The binder, a nanobody, covers a patch of a bacterial glutaredoxin domain-containing protein where helices meet neighbouring loops. The helices present proline, phenylalanine and valine beside two arginines, while the loops add hydrophobic, polar and charged groups.

Target sequence: MVKLNDGSEVELELFKFDSCPFCVRVLRKIQELGVEGITLRDTMREPGANAELIERGGKRQVPCLFIDGKAMYESGDINAWLQANVAG

Starting nanobody sequence: QWQLVESGGGLVQAGGSLRLSCTASGRIESVEISGWYRQTAGNEREWVAFIERGGTTEYADSVKGRFTISRDNAKNTVYLQMNSLKPEDTAVYYCARFVGWFYTPGGEHYWGQGTPVTVSS

Structure prediction before any mutation:
């Protein structure tokens, strides 16, 4: 669980792989903001993760941030959400 | 016509410098990100540096302050200036260009064949 700026808590899962440049943007933002508690799912190394991403999010696309199970795509949108909601 | 050709690799002593070049043999439309990766035997390819269409750059922590990515659009070329080289920088260096906004199986990206860099102690 990750505590948001408004005091609520959400489950955050990030589907990614390490060499994806768009995923790198999100991973750098997470590091910059010091966000802890995000579950990382590696679509290249974790068996079944890619299939799970498609089933839950509807697209074979990374990065994808699940916020309490709701998919958010696009690294720019993800980074804007992180900046707005978890930047202490 | 759309091949990426790396050059500039080789053997260099620790503390030395190399400049890698990545020239596209044809015009690749709508490149959003150009980048350099490296790979050692038995390991996955790791990112080193990116430059976005708008000029924003990013670097892996292990090379920040030592490596500089740049480009020359007139020559269809992206560069990696590597200074203060360490034996840990020994790898095959690959350039890549990404057409698109996110990676998917249907997304377009282009890779070079790689240029070896060896940094001796």
């Amino acid at each position: 669980m990750v505590k948001l700026n408004d005091g609520s808590e959400v489950e955050l899962e990030l589907f990614k792989f390490d060499s994806c440049p768009f995923c790198v943007r999100v991973l750098r933002k997470i590091q910059e903001l010091g966000v802890e508690g995000i579950t990382l799912r590696d679509t290249m190394r974790e068996p079944g993760a890619n299939a799970e991403l498609i089933e839950r999010g509807g697209k074979r696309q990374v990065p994808c941030l699940f916020i309490d199970g709701k998919a958010m795509y696009e690294s720019g949108d993800i980074n804007a959400w992180l900046q707005a909601n978890v930047a202490g | 016509q759309w091949q990426l050709v790396e050059s500039g690799g080789g053997l260099v002593q620790a503390g030395g410098s190399l400049r890698l070049s990545c020239t596209a043999s044809g015009r690749i439309e709508s490149v959003e990100i150009s980048g350099w990766y490296r790979q050692t035997a038995g390991n996955e390819r790791e990112w080193v540096a990116f430059i976005e269409r708008g000029g924003t750059t990013e670097y892996a922590d292990s090379v920040k302050g030592r490596f500089t990515i740049s480009r020359d659009n007139a020559k269809n070329t992206v560069y990696l200036q590597m200074n203060s080289l360490k034996p840990e920088d020994t790898a095959v260096y690959y350039c890549a260009r990404f057409v698109g906004w996110f990676y998917t199986p249907g997304g377009e990206h282009y890779w070079g064949q790689g240029t070896p860099v060896t940094v001796s102690s």

On the target, the helical part includes Pro21, Phe22, Val24, Arg25, Arg28, Ser75 and Gly76, and the loops supply Phe17 to Cys20, Arg45, Arg60 to Pro63, and Glu74. Numbering runs sequentially along each chain and follows no antibody scheme. All structures and outcomes are computed, with nothing measured in a laboratory. Each trial edits the best nanobody so far, called the reference, which is initially the starting sequence.

## Trial 1: F50V and E58K

In the binder's CDR2 loop, F50V shrinks an aromatic side chain and E58K reverses a charge. The starting nanobody cannot be placed reliably on the target, so what Phe50 and Glu58 touch is unknown. All told, the variant is predicted to bind more weakly. Its placement is also uncertain, so contacts offer no explanation.

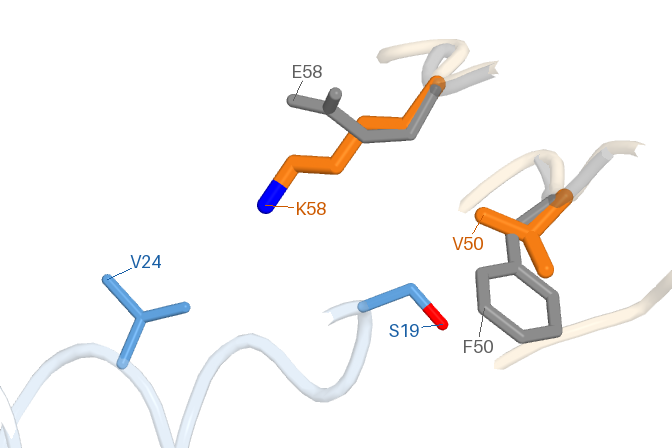
F50V and E58K near target Ser19 and Val24, with the old binder laid onto the new pose, old side chains gray, new ones orange and target residues blue. Only one of the repeated predictions is pictured each time, with dashes for its possible hydrogen bonds; only those that persist from model to model count as bonds in the text.

## Trial 2: F50Y and P105G

F50Y adds a hydroxyl in CDR2, and P105G replaces a rigid CDR3 proline with glycine; neither original residue has known partners. Introduced into the binder, the edits lower the predicted affinity. No dependable binding geometry emerges, so a cost from added loop flexibility is only a possibility.

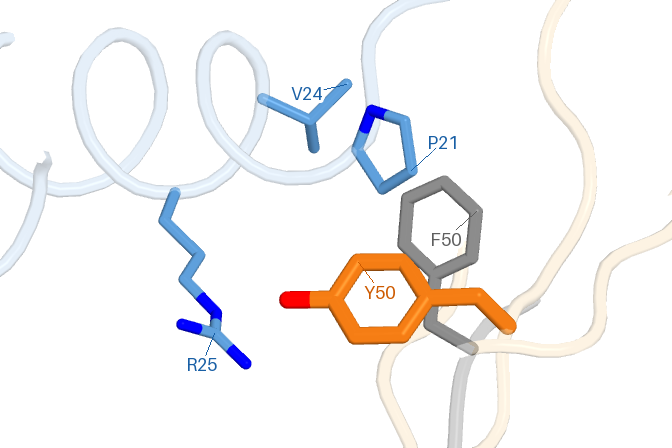
F50Y with target Pro21, Val24 and Arg25.

## Trial 3: F50Y and F98V

F50Y now accompanies F98V, which removes a CDR3 ring whose contacts are likewise undefined. The mutant is classed by prediction as affinity-reducing. The complex remains unresolved, and the loss cannot be assigned to either edit.

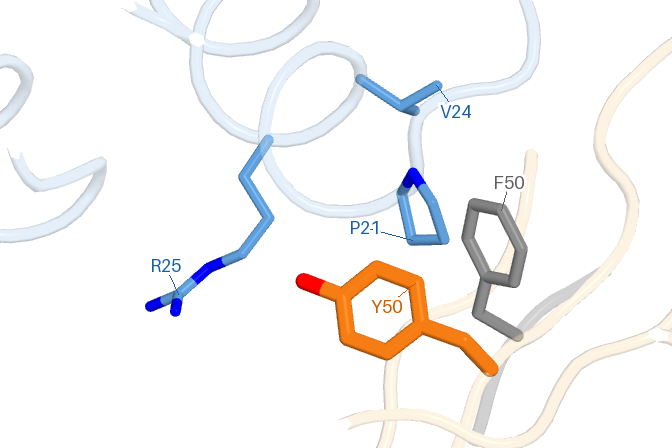
F50Y in this pairing, beside target Pro21, Val24 and Arg25.

## Trial 4: F102Y and T104P

At two CDR3 positions without established contacts, F102Y adds a hydroxyl and T104P restricts the backbone. The sequence containing them is predicted to bind about as tightly as the reference, which is retained. Its position on the target is still in doubt.

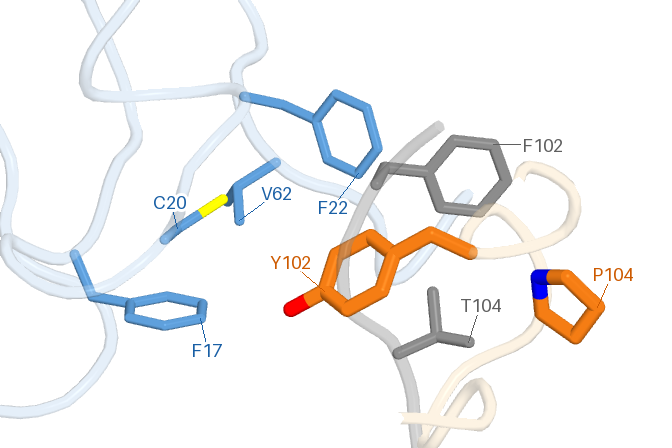
F102Y and T104P near target Phe17, Cys20, Phe22 and Val62, with the old binder superimposed on the new pose.

## Trial 5: F98L and F102L

Two CDR3 phenylalanines, their partners unknown, become leucines, which are hydrophobic but not aromatic. In summary, predicted binding moves downward. A flat ring may matter at one of these positions, but the modelled complex is too uncertain to show it.

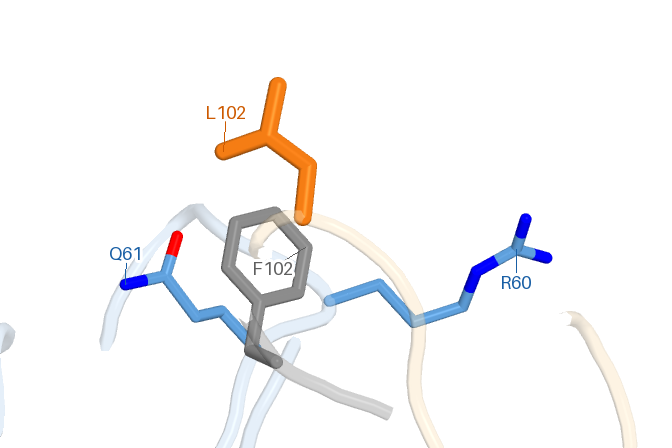
F102L near target Arg60 and Gln61, with the old binder overlaid on the new pose.

## Trial 6: Y103E and P105D

These edits put negative charges into CDR3 in place of Tyr103 and Pro105, for which no contacts can be assigned. All told, the variant is expected to bind much as before. It has no trustworthy orientation either, and the starting sequence remains the reference.

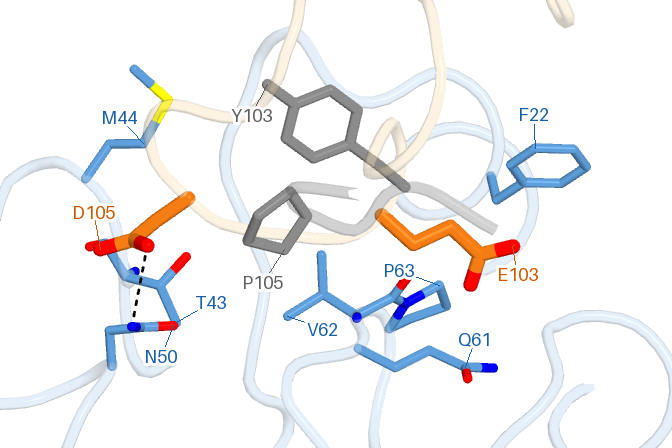
Y103E and P105D with target residues including Phe22, Gln61, Val62 and Pro63.

## Trial 7: E58Y and W101Q

E58Y exchanges a CDR2 acid for an aromatic residue, and W101Q exchanges a bulky CDR3 ring system for a slender amide. Neither old residue has defined contacts. Introduced into the binder, the pair gives a greatly improved predicted affinity, and this variant becomes the reference.

The interface can now be read. Binder Tyr58 rests against target Val24 and Arg28. Binder Gln101 hydrogen-bonds to target Arg25, lies against Glu74 and bonds through its backbone to Ser75. Tyrosine plausibly suits the valine and the arginine's hydrocarbon stem, while glutamine suits a polar site, although their contributions are not separated.

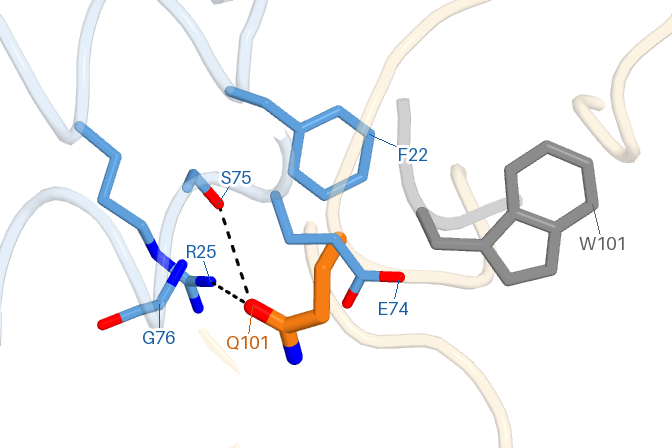
W101Q with target Phe22, Arg25, Glu74, Ser75 and Gly76.

## Trial 8: I33L and F50Y

I33L shifts a side-chain branch in CDR1, where Ile33 contacts target Pro21 and Phe22. F50Y extends a ring that sits on target Pro21 and Val24. The computed classification is strongly affinity-reducing.

Both new residues keep those partners, and binder Tyr50 adds a hydrogen bond to the backbone of target Ser19. The contacts do not explain the loss, but they show that an extra hydrogen bond need not mean a better design.

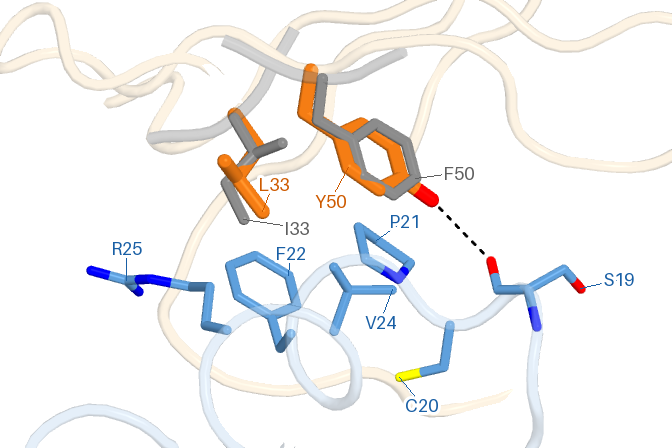
I33L and F50Y with target Ser19 to Phe22, Val24 and Arg25.

## Trial 9: Q101S and F102G

Q101S shortens the residue that reaches target Arg25, Glu74 and Ser75, while F102G removes a ring lying against target Gln61 and Glu74. The sequence containing both is predicted to bind more tightly and is carried forward as the reference.

Binder Ser101 hydrogen-bonds to target Glu74 and preserves the backbone bonds to Ser75. Binder Gly102 only grazes target Phe22, Gln61 and Val62, and the binder's framework Tyr37 loses contact with target Ser19. Removing bulk may let CDR3 settle more comfortably, though either edit could be responsible.

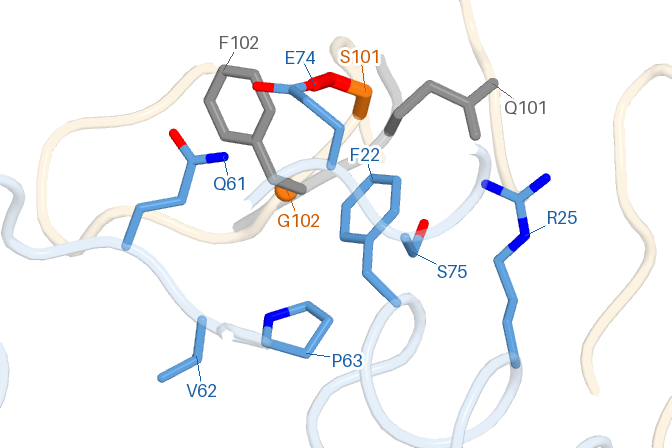
Q101S and F102G with target residues including Phe22, Arg25, Gln61, Glu74 and Ser75.

## Trial 10: S101Y and T104P

S101Y puts a large ring where serine bonds to target Glu74, and T104P replaces a threonine that leans on target Gln61. The predicted direction of binding is downward.

Binder Tyr101 keeps the backbone bonds to target Ser75 but lacks the bond to Glu74. Binder Pro104 scarcely reaches target Arg60 and Gln61, and the adjacent Pro105 comes away from that arginine. The missing hydrogen bond, a reshaped loop or both could account for the decline.

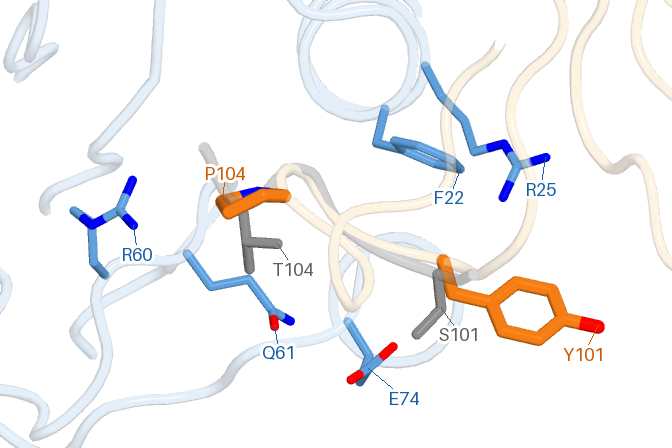
S101Y and T104P with target Phe22, Arg25, Arg60, Gln61 and Glu74.

## Trial 11: F98I and G100N

F98I replaces the CDR3 ring covering target Pro21 and Phe22, and G100N adds a side chain where glycine just brushes Phe22. All told, the variant is predicted to bind far more weakly.

Binder Ile98 retains both partners, Asn100 meets target Phe22, and binder His109 gains contact with target Pro21. However, the salt bridge from binder Glu32 to target Arg25 disappears, as do the links from binder Ser101 to target Glu74 and from binder Tyr103 to target Phe17. These scattered losses suggest that the loops shift to accommodate the edits.

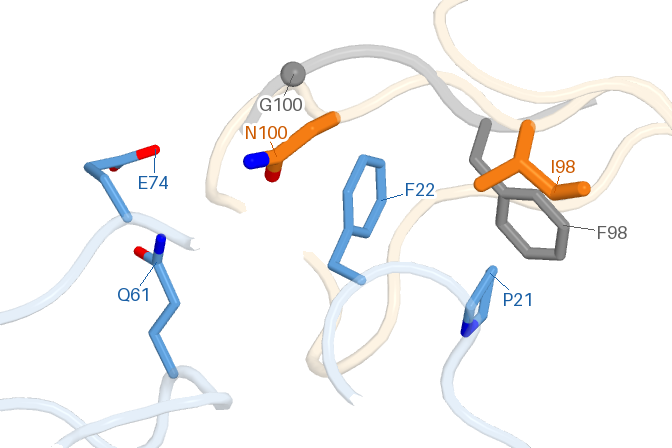
F98I and G100N with target Pro21, Phe22, Gln61 and Glu74.

## Trial 12: G100W and G102M

Large hydrophobic residues replace two CDR3 glycines. Both glycines lightly touch target Phe22, and the second also skims Gln61 and Val62. Introduced into the binder, the edits severely compromise the modelled affinity.

Binder Trp100 makes hardly any contact with target Phe22 despite its size, while Met102 lies against target Gln61 and Glu74. The glycines may permit a backbone shape or close approach that larger residues hinder.

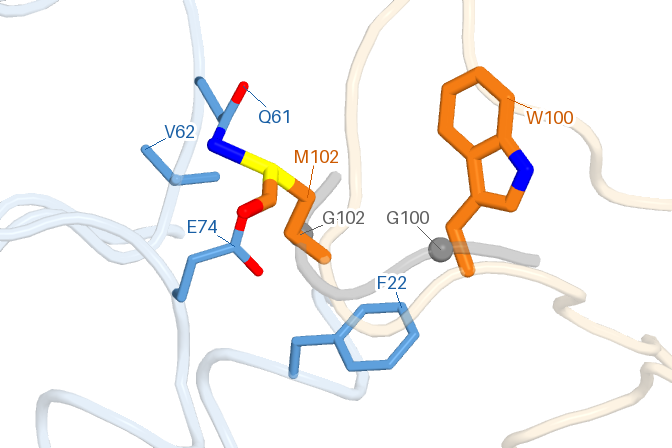
G100W and G102M with target Phe22, Gln61, Val62 and Glu74.

## Trial 13: Y58Q and Y103W

Y58Q removes a ring that now spans target Val24, Arg25 and Arg28. Y103W enlarges a CDR3 residue that contacts target Phe17, Cys20 and Val62 and pairs with the Val62 backbone. The mutant is classed as roughly affinity-neutral in prediction, and the reference stands.

Binder Gln58 keeps target Val24 and Arg28 but not Arg25, while binder Trp103 adds target Pro21 to the existing contacts. Both edits may be tolerated, or a gain from one may offset a loss from the other.

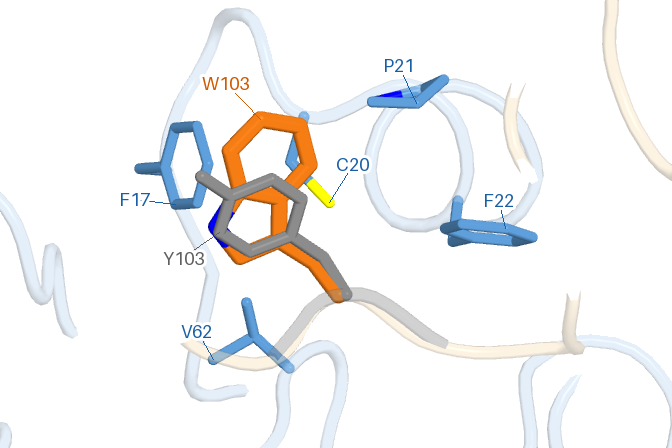
Y103W with target Phe17, Cys20, Pro21, Phe22 and Val62.

## Trial 14: F98Y and G100I

F98Y adds a hydroxyl to the ring on target Pro21 and Phe22, and G100I places a branched side chain where glycine skirts Phe22. The sequence containing them is expected to bind much more loosely.

Local contacts look unchanged, but binder Glu32 again loses its salt bridge to target Arg25. Since trial 11 edits the same positions and loses the same bridge, changes here may disturb the seating of CDR1.

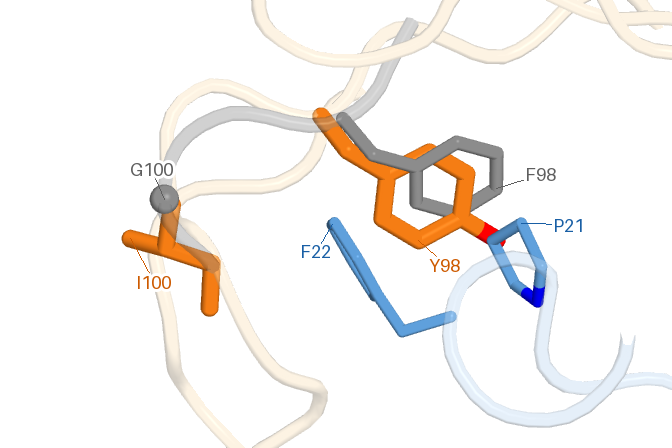
F98Y and G100I with target Pro21 and Phe22.

## Trial 15: S101Q and Y103W

S101Q returns glutamine to the position where serine bonds to target Glu74. Y103W again enlarges the ring beside target Phe17, Cys20 and Val62. In summary, predicted binding moves upward, and both edits enter the reference.

Binder Gln101 hydrogen-bonds to target Arg25, Ser75 and the Gly76 backbone, rests on Glu74 and keeps its own backbone bonds. Binder Trp103 trades side-chain contact with target Val62 for Pro21, retaining Phe17, Cys20 and the backbone pairing. Glutamine's wider network is a plausible source of the gain, but tryptophan may share in it.

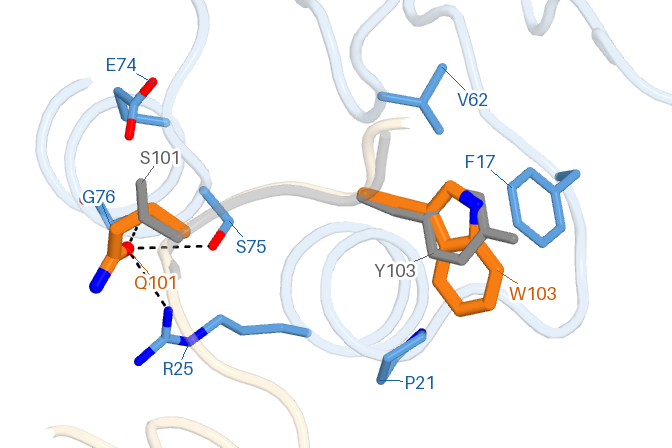
S101Q and Y103W with target Phe17, Pro21, Arg25, Val62 and Glu74 to Gly76.

## Trial 16: F50M and W103A

F50M substitutes a flexible chain for the ring on target Pro21 and Val24. W103A strips away the indole that covers target Phe17, Cys20 and Pro21. All told, the variant is computed to bind far more weakly.

Binder Met50 keeps its partners, but Ala103 holds only target Phe17 and the backbone bond to Val62. Binder Tyr58 also loses target Arg25. Reduced hydrophobic burial at binder position 103 is a likely cause, although F50M may contribute.

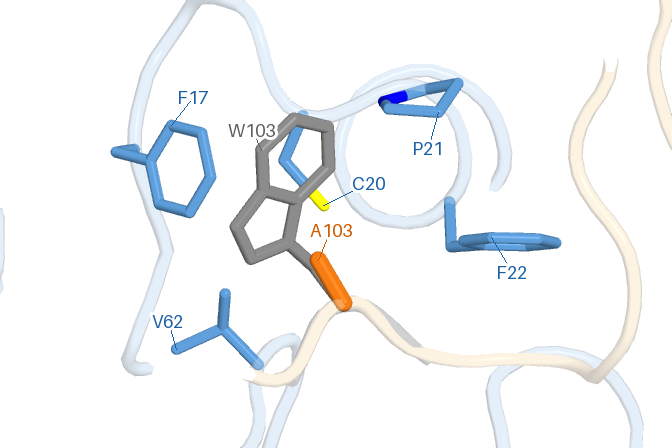
W103A with target Phe17, Cys20, Pro21, Phe22 and Val62.

## Trial 17: F98Y and G102R

F98Y again modifies the ring against target Pro21 and Phe22. G102R introduces a long, positive side chain where glycine lightly meets target Phe22 and Gln61 to Pro63. Introduced into the binder, the pair sharply reduces predicted affinity.

Binder Tyr98 keeps its contacts, Arg102 lies along target Gln61 and forms a salt bridge with Glu74, and binder Trp103 gains target Val62. Yet binder Gln101 loses its side-chain bonds to target Arg25 and Ser75, and binder Asp61 loses its bridge to target Arg28. The new charge pair appears not to repay that disruption.

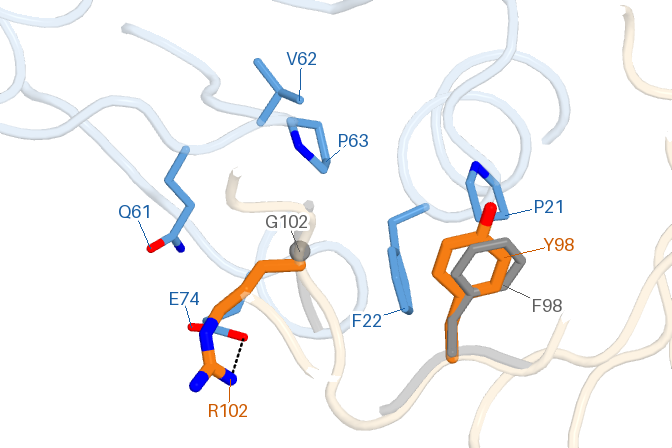
F98Y and G102R with target Pro21, Phe22, Gln61 to Pro63, and Glu74.

## Trial 18: E52D and G102E

E52D shortens a CDR2 acid that lies along target Arg25 and forms a salt bridge with it. G102E puts an acid in place of the glycine bordering target Phe22 and Gln61 to Pro63. The prediction classes this mutant as strongly affinity-reducing.

Binder Asp52 retains only the bridge, while Glu102 presses against target Gln61 and the like-charged Glu74. Target Arg28 loses binder Trp47, Tyr59 and Asp61, gaining a bond to the Thr57 backbone instead. Binder Ile33 and Trp103 pick up target Arg25 and Val62, respectively. Repulsion may contribute, but variants with methionine or arginine at binder position 102 also fare badly, which points toward size as a shared problem.

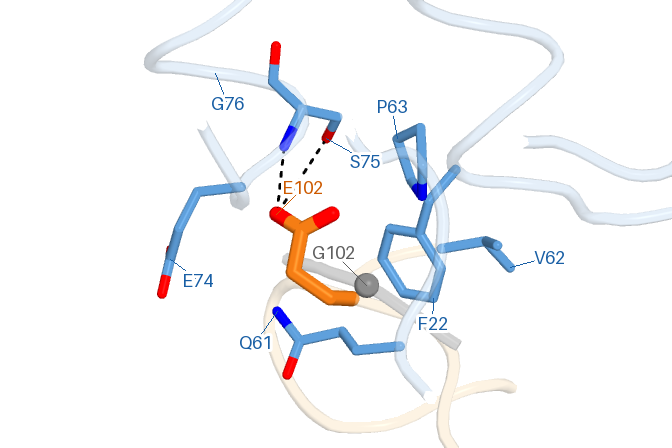
G102E with target Phe22, Gln61 to Pro63, and Glu74 to Gly76.

## Trial 19: F50M and W103T

F50M again replaces the ring on target Pro21 and Val24, while W103T puts a small polar residue in place of the indole on target Phe17, Cys20 and Pro21. The sequence containing both is predicted to bind far more loosely.

Binder Met50 preserves its contacts, but Thr103, like alanine, keeps only target Phe17 and the Val62 backbone bond. Binder Tyr58 loses target Val24. Threonine seems too small to cover this patch, though the shared F50M edit could underlie both this result and that of trial 16.

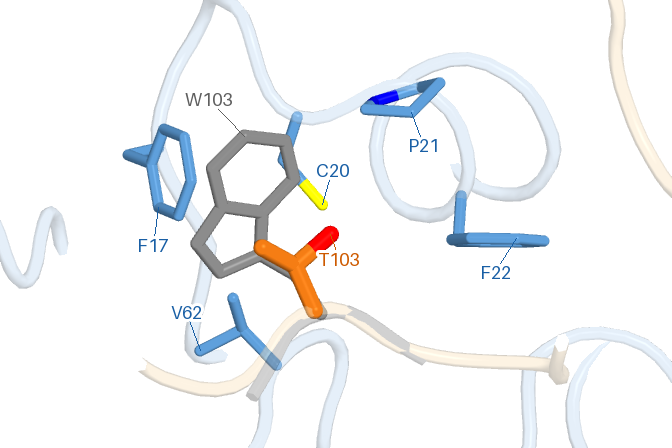
W103T with target Phe17, Cys20, Pro21, Phe22 and Val62.

## The overall best design

The variant from trial 15 ranks highest, with far stronger predicted binding than the start and a confidently modelled interface. It carries E58Y, W101Q, F102G and Y103W.

Final sequence: QWQLVESGGGLVQAGGSLRLSCTASGRIESVEISGWYRQTAGNEREWVAFIERGGTTYYADSVKGRFTISRDNAKNTVYLQMNSLKPEDTAVYYCARFVGQGWTPGGEHYWGQGTPVTVSS

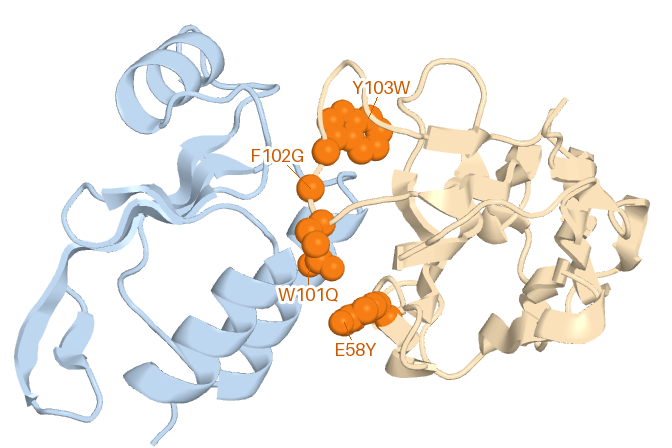
The whole final complex, with the target pale blue, the binder pale orange and side chains that differ from the start as orange spheres.

## What the target wants from a binder

Because the edits come in pairs, preferences at single positions are inferences. The predictions favor hydrophobic cover over target Pro21, Phe22 and Val24, supplied by binder Ile33, Phe50 and Phe98. Every variant altering one of these ranks lower, even when the change is conservative. They also favor a large aromatic residue, tryptophan or tyrosine, at binder position 103, lying on target Phe17 and Cys20 with its backbone paired to Val62.

Around this core, the modelled interface matches the target's arginines with acids and rings. Target Arg25 pairs with binder Glu32 and Glu52, target Arg45 with binder Glu44, and target Arg28 with binder Asp61, supported by Trp47 and Tyr58. Glutamine also appears workable at binder position 58. In CDR3, position 101 is best served by a polar side chain, with glutamine reaching target Arg25, Ser75 and Gly76, and by glycines on either side. Binder Thr104 and Pro105 complete the edge against target Gln61 and Arg60.

The predictions argue against bulky residues at binder positions 100 and 102, aromatic rings at 101 and small residues at 103. They also disfavor adding a local contact or salt bridge at the expense of the network around target Arg25 and Arg28.